# Shaping a nanobody against HipB

The target is HipB, a helix-turn-helix transcriptional regulator and antitoxin from Pseudomonadota.

Target sequence: MSRHVLITSAQLSLEFQAARRALGLTQADIGARIGLSQSRVSHLELHPEQLSAEQLLAWCAVLGLELSIGKRGTAASAPAATDW

Starting nanobody: EVQLVESGGGLVQPGGSLRLSCAASGFPVNSLVMAWYRQAPGKGRELVAGIDSRGITDYADSVKGRFTISRDNAKNTLYLQMNSLRPEDTAVYYCAAHELRLENLRVDIHWGQGTLVTVSS

In silico complex, binder last:
């Protein structure tokens, strides 16, 4: 998969929903890994800005995603981490 | 070495109360998402309550208003206060810690051995 520049929490929400569905996982499956109820996962999937940094990283790990940090405008499509 | 040791289970009548304890070692109890799970005979394991590193709590609908998760950071202990117990609350209760492993970027779940709660008249 190509890497995406994330600017807003709405973009992150869409990425989480797409990645979860691509893996065939339910919201309950996510919750079972990170210690949240299905209803809390449903809410946080739409409002990922409410995750702690640790929860965000765990959520990415369950979905096989990783976050990269880089200076804005230094590369057109270059990743700051691994090319997944 | 991460260890979780549950205690406080027992036999109780419907409407009664129990307090479960989970003594944690090897990590600060407020550094990970901590949770209580339960497994009734012949059923799968289900989340009962969780508390994140910030102290934000989460409950299964079946226990909301009756159960309270908490922690004591000085004693490095997680608690589950169970009130208004019902026969359907009968299960083995497990303490769990959810850890993101940096070595392989997987979320590992550390489990205690469990403590039995029986609600019966």
């Amino acid at each position: 998969m190509s890497r995406h520049v994330l600017i807003t929490s709405a973009q992150l929400s869409l990425e989480f929903q797409a990645a979860r569905r691509a893996l065939g996982l339910t919201q309950a499956d996510i919750g079972a890994r990170i210690g949240l109820s299905q209803s809390r996962v449903s809410h946080l999937e739409l409002h990922p800005e409410q995750l702690s940094a640790e929860q965000l990283l765990a959520w990415c790990a369950v979905l096989g995603l990783e976050l990269s940090i880089g200076k804005r405008g230094t590369a057109a499509s270059a990743p700051a981490a691994t090319d997944w | 070495e991460v260890q979780l040791v549950e205690s406080g289970g027992g036999l109780v009548q419907p409407g009664g109360s129990l307090r479960l304890s989970c003594a944690a070692s090897g990590f600060p109890v407020n550094s990970l998402v901590m949770a209580w799970y339960r497994q009734a005979p012949g059923k799968g394991r289900e989340l009962v309550a969780g508390i994140d590193s910030r102290g934000i709590t989460d409950y299964a609908d079946s226990v909301k208003g009756r159960f309270t998760i908490s922690r004591d950071n000085a004693k490095n202990t997680l608690y589950l206060q169970m009130n208004s117990l019902r026969p359907e609350d009968t299960a083995v209760y497990y303490c769990a810690a959810h850890e993101l492993r940096l070595e392989n970027l997987r979320v590992d779940i550390h489990w205690g051995q469990g403590t039995l709660v029986t609600v019966s008249s």

The nanobody initially covers two patches of HipB: a helix-loop-helix stretch from R33 to R40, and a second stretch from Q50 to A61. Every structure and binding outcome here comes from prediction, and none has been measured.

Target residues below carry the name HipB, and all others belong to the nanobody. Numbering is sequential along each chain and follows no antibody scheme. Each mutant is built on, and compared with, the incumbent, meaning the best design so far.

## CDR3 and the polar contacts of CDR2

Q: Does predicted binding rise after L105W?

A: No, it stays about flat, and the change is set aside. In CDR3, L105 only grazes HipB A61, whereas tryptophan rests against HipB L57 and A61. The extra nonpolar contact brings no clear benefit here.

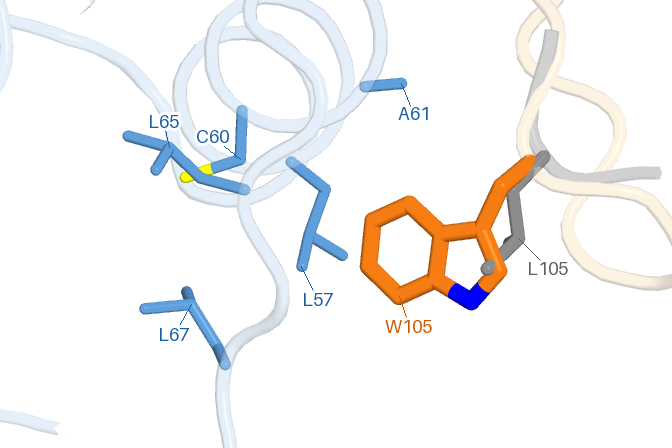
L105W near HipB L57, C60 and A61, with the old side chain gray, the new one orange and target residues blue. Throughout, dashed lines are the polar contacts of just the one model drawn; some don't hold up in repeat predictions, and the text doesn't count them.

Q: Is H98S predicted to be a stronger or weaker binder than the incumbent?

A: Weaker. H98 in CDR3 hydrogen-bonds to the backbone of HipB R33 and lies against HipB I34 and G35. The serine mutant cannot be placed reliably, perhaps because so small a side chain leaves this space underfilled.

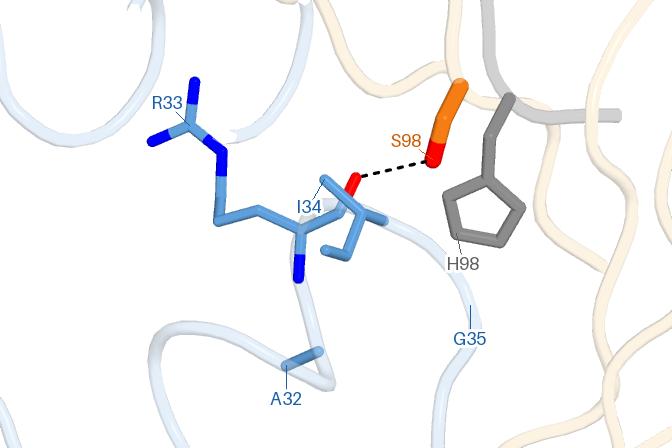
H98S beside HipB R33, I34 and G35.

Q: Does the R54T mutant hold onto HipB as well as the incumbent?

A: No, it is expected to hold on less well. R54 in CDR2 touches HipB S52 and hydrogen-bonds to HipB Q55 and the HipB Q50 backbone. Threonine may lack the reach, though there is no dependable pose to check.

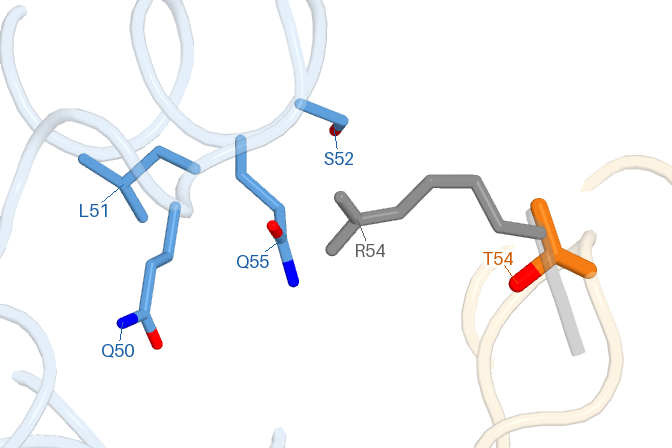
R54T beside HipB Q50, S52 and Q55.

Q: Do D52T and V107L together make a weaker or stronger partner?

A: Weaker, the prediction suggests. D52 in CDR2 hydrogen-bonds to HipB Q55, while V107 in CDR3 meets HipB A58. The mutant's placement is uncertain, and neither change can be blamed alone.

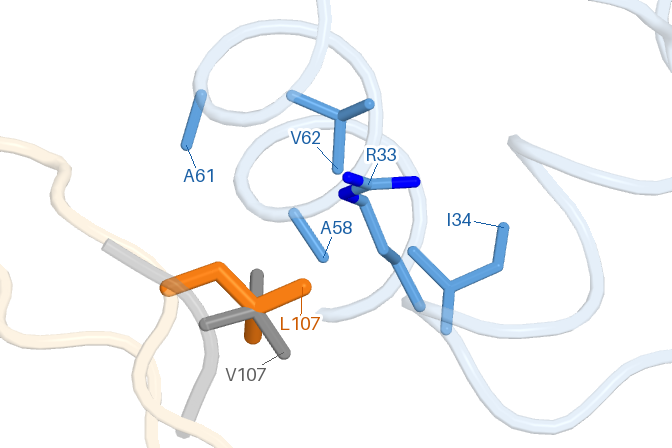
V107L near HipB R33, A58 and A61.

Q: Does H98L raise predicted binding?

A: It does, and this mutant becomes the incumbent. Leucine gives up the hydrogen bond to HipB R33 but stays against HipB I34, a plausible match of two nonpolar side chains.

Other contacts shift too. Framework Y37 now meets HipB A32 and hydrogen-bonds to its backbone, and L105 gains some contact with HipB A61. Meanwhile V33 eases off HipB G35, and the bonds from D52 to HipB Q55 and from R54 to HipB Q50 disappear. The gain may reflect this wider resettling.

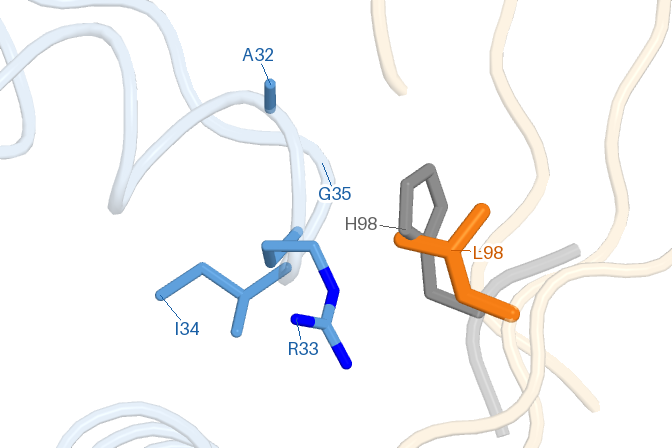
H98L beside HipB A32, R33 and I34.

## Around the second HipB patch

Q: Does computed binding rise after M34T and R54Y?

A: No, it falls. M34 in CDR1 has no consistent target contact, and R54 by now only brushes HipB S52 and Q55. With two changes and no trustworthy pose, the cause is unresolved.

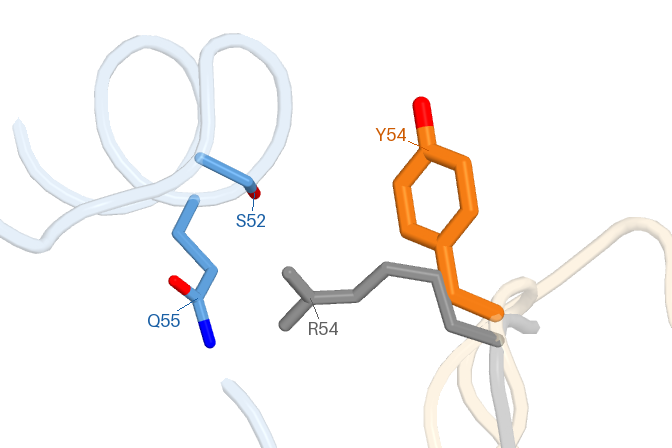
R54Y beside HipB S52 and Q55.

Q: Is R54N a stronger or weaker binder than the incumbent?

A: Weaker, by prediction. The shorter, neutral asparagine loses arginine's light touch on HipB S52 and Q55. Length or positive charge may matter, but such faint contacts explain little.

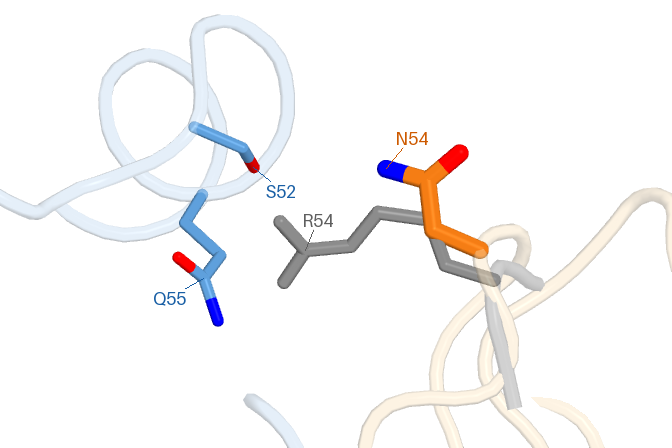
R54N beside HipB S52 and Q55.

Q: Does the L100I mutant hold on as well as the incumbent?

A: No, its modelled hold is weaker. L100 in CDR3 sits against HipB L57 and A58, while isoleucine meets HipB E54 and A58. Branching nearer the backbone seems to trade a nonpolar neighbour for a less suitable charged one.

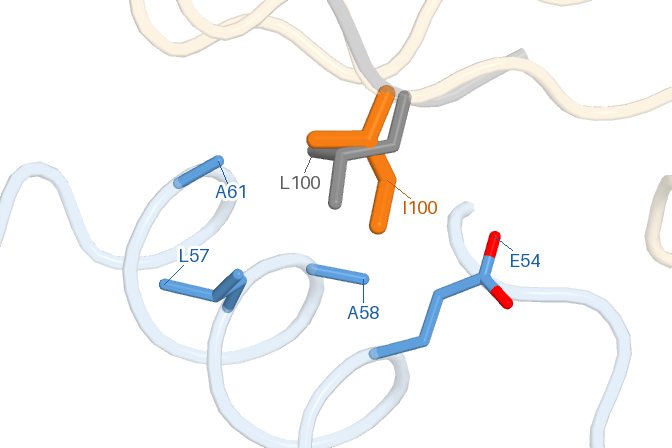
L100I among HipB E54, L57 and A58.

Q: Do Y59D and L100I make a weaker or stronger partner?

A: Weaker, it appears from the prediction. Position 59 in CDR2 skims HipB S37 with either side chain, and I100 again exchanges HipB L57 for HipB E54. Since L100I loses ground alone, the effect of Y59D is unclear.

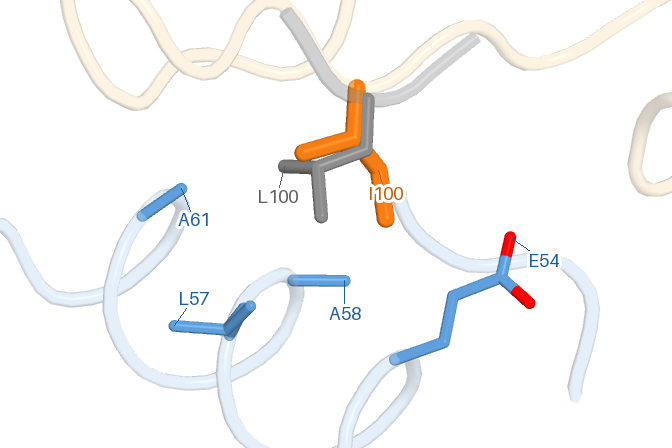
L100I near HipB E54, L57, A58 and A61.

## The HipB loop and its flanking helices

Q: Does V33F raise predicted binding?

A: It doesn't; it lowers it sharply. V33 in CDR1 lightly touches HipB I34 and G35. An aromatic ring may be too bulky here, although no reliable pose is available to show a clash.

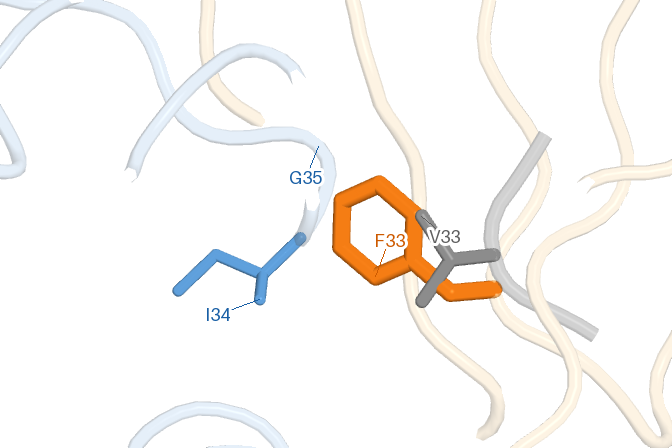
V33F beside HipB I34 and G35.

Q: Does modelled binding rise after Y59H and V107I?

A: Yes, it rises, and both changes join H98L in the incumbent. H59, like tyrosine, only skims HipB S37. I107 keeps valine's contact with HipB A58 and the hydrogen bond from its own backbone to HipB R33, and now also packs against that arginine. Framework L47 loses contact with HipB S37. Isoleucine's extra carbon may help, but this pair cannot assign the credit.

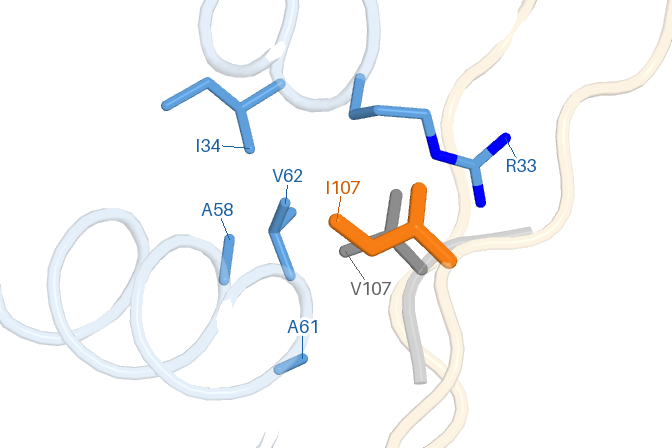
V107I near HipB R33, A58 and A61.

Q: Is L98F a stronger or weaker binder than the incumbent?

A: Far weaker, as computed. Phenylalanine touches HipB R33 and G35 as well as leucine's partner, HipB I34. L47 shifts from HipB G35 to S37, and R54 regains HipB Q50 and S52, but Y37 loses its packing and hydrogen bond at HipB A32. The ring may undo the seating that leucine allows, despite touching more residues itself.

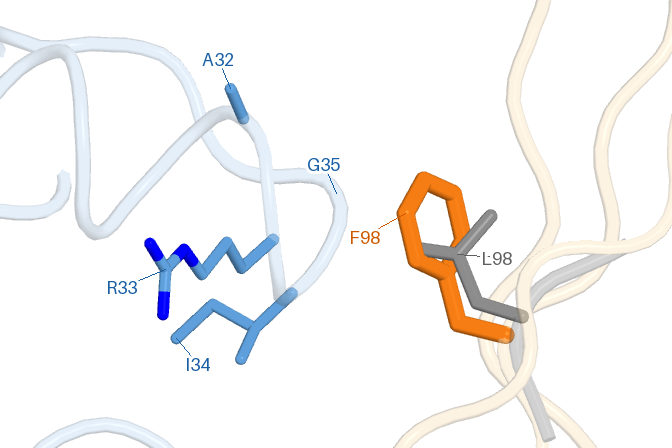
L98F beside HipB A32, R33, I34 and G35.

Q: Does the D58F mutant hold onto HipB as well as the incumbent?

A: No, it is predicted to hold on far less well. D58 in CDR2 hydrogen-bonds to the backbone and side chain of HipB S37 and nestles against HipB L36, S37 and R40. The mutant has no convincing pose. Phenylalanine's side chain can neither make those bonds nor complement the arginine's charge, which probably explains the loss.

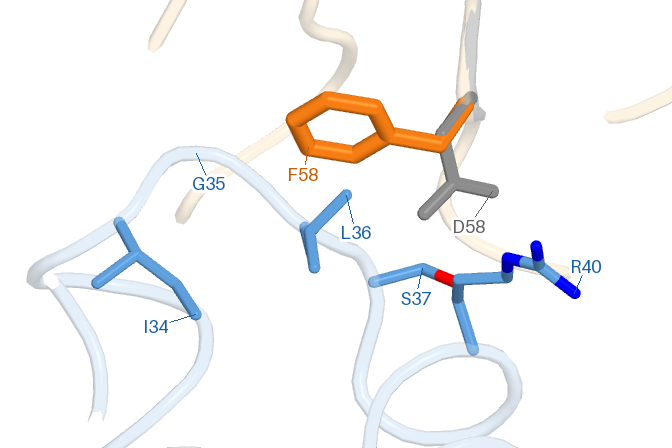
D58F, laid onto the earlier design's pose, near HipB L36, S37 and R40.

Q: Do D58L and L98H make a weaker or stronger partner?

A: Much weaker, the prediction suggests, and its placement is uncertain. D58L removes the carboxylate that bonds to HipB S37, while L98H restores the less favored histidine beside HipB I34. Both may contribute.

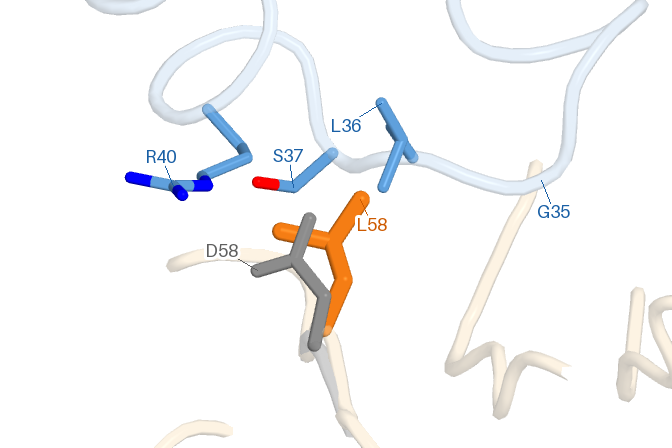
D58L, laid onto the earlier design's pose, near HipB S37 and R40.

## The nonpolar face of CDR3 and the edges of CDR2

Q: Does L105W raise predicted binding in the present incumbent?

A: It does, and it is carried forward. Where leucine grazes HipB A61, tryptophan spreads across HipB L57, C60, A61, E66 and L67. Nearby L102 also gains contact with HipB L57. The same change is neutral in the starting design, so some combination of H98L, Y59H and V107I presumably positions the broad ring to cover more surface.

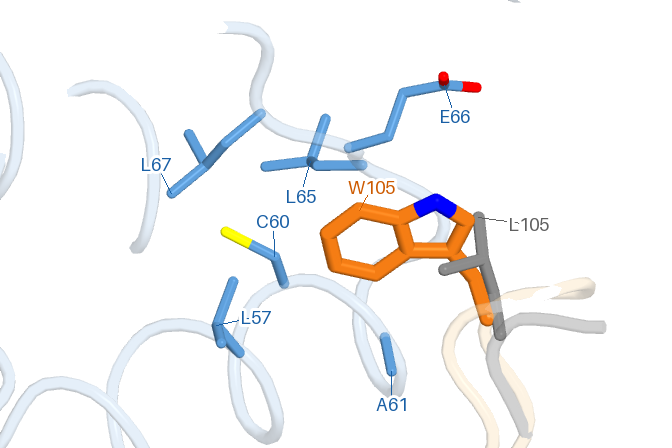
L105W near HipB L57, C60, A61, E66 and L67.

Q: Does computed binding rise after I107V?

A: No, it falls. Isoleucine now reaches HipB A58 and A61, while valine reaches only HipB A58. This reversal isolates position 107 and suggests that the extra carbon usefully fills space over the two small alanines.

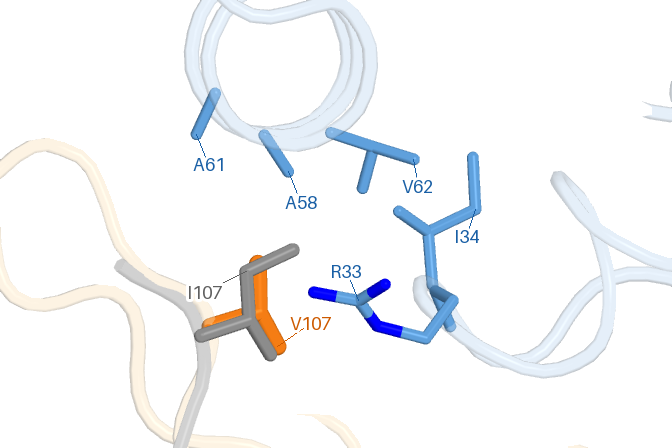
I107V near HipB A58, A61 and V62.

Q: Do G50T and H59Q make a stronger or weaker binder than the incumbent?

A: Far weaker, by prediction. G50 in CDR2 hardly meets HipB G35, whereas threonine presses against it and hydrogen-bonds to its backbone. Position 59 still only skims HipB S37. Elsewhere, D58 loses HipB L36 and I107 loses HipB A61. Added bulk at position 50 may prop the surfaces apart, but neither change is tested alone.

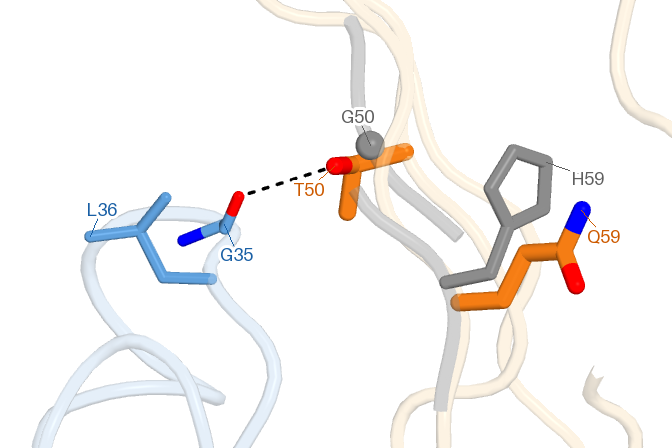
G50T and H59Q with HipB G35 and L36.

## The whole interface

The best design carries Y59H, H98L, L105W and V107I. Its predicted binding is far better than that of the start, and its interface is modelled with moderate confidence.

Final nanobody: EVQLVESGGGLVQPGGSLRLSCAASGFPVNSLVMAWYRQAPGKGRELVAGIDSRGITDHADSVKGRFTISRDNAKNTLYLQMNSLRPEDTAVYYCAALELRLENWRIDIHWGQGTLVTVSS

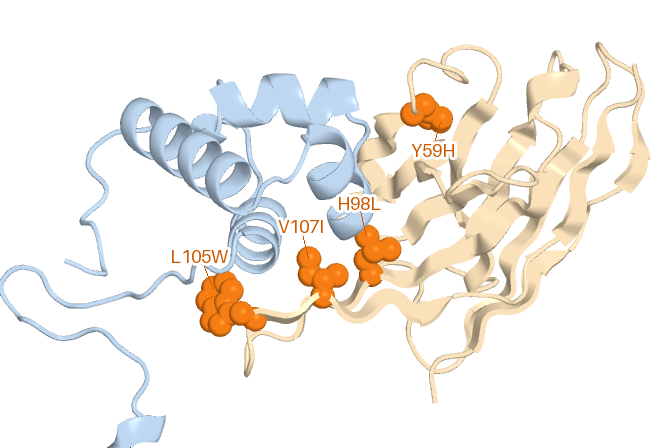
The final complex, with HipB pale blue, the nanobody pale orange and side chains that differ from the start as orange spheres.

Against HipB, the predictions favor a nonpolar CDR3 with closely matched shapes. That means leucine at 98 against HipB I34, leucine at 100 on HipB L57 and A58, and isoleucine at 107 over HipB A58 and A61. In that setting they favor tryptophan at 105, reaching toward HipB L67, with L102 adding contact at HipB L57.

They also favor keeping aspartate at 58 for HipB S37 and R40. The framework completes the modelled interface, though these positions are never varied: Y37 bonds to the HipB A32 backbone, L47 covers HipB G35 and L36, and D61 bonds to HipB S39.

The predictions argue against phenylalanine at 33 or 98, serine at 98, isoleucine at 100, nonpolar residues at 58, and G50T paired with H59Q. They also discourage replacing R54, faint as its contacts become. A new contact is best judged alongside what it costs elsewhere in the interface.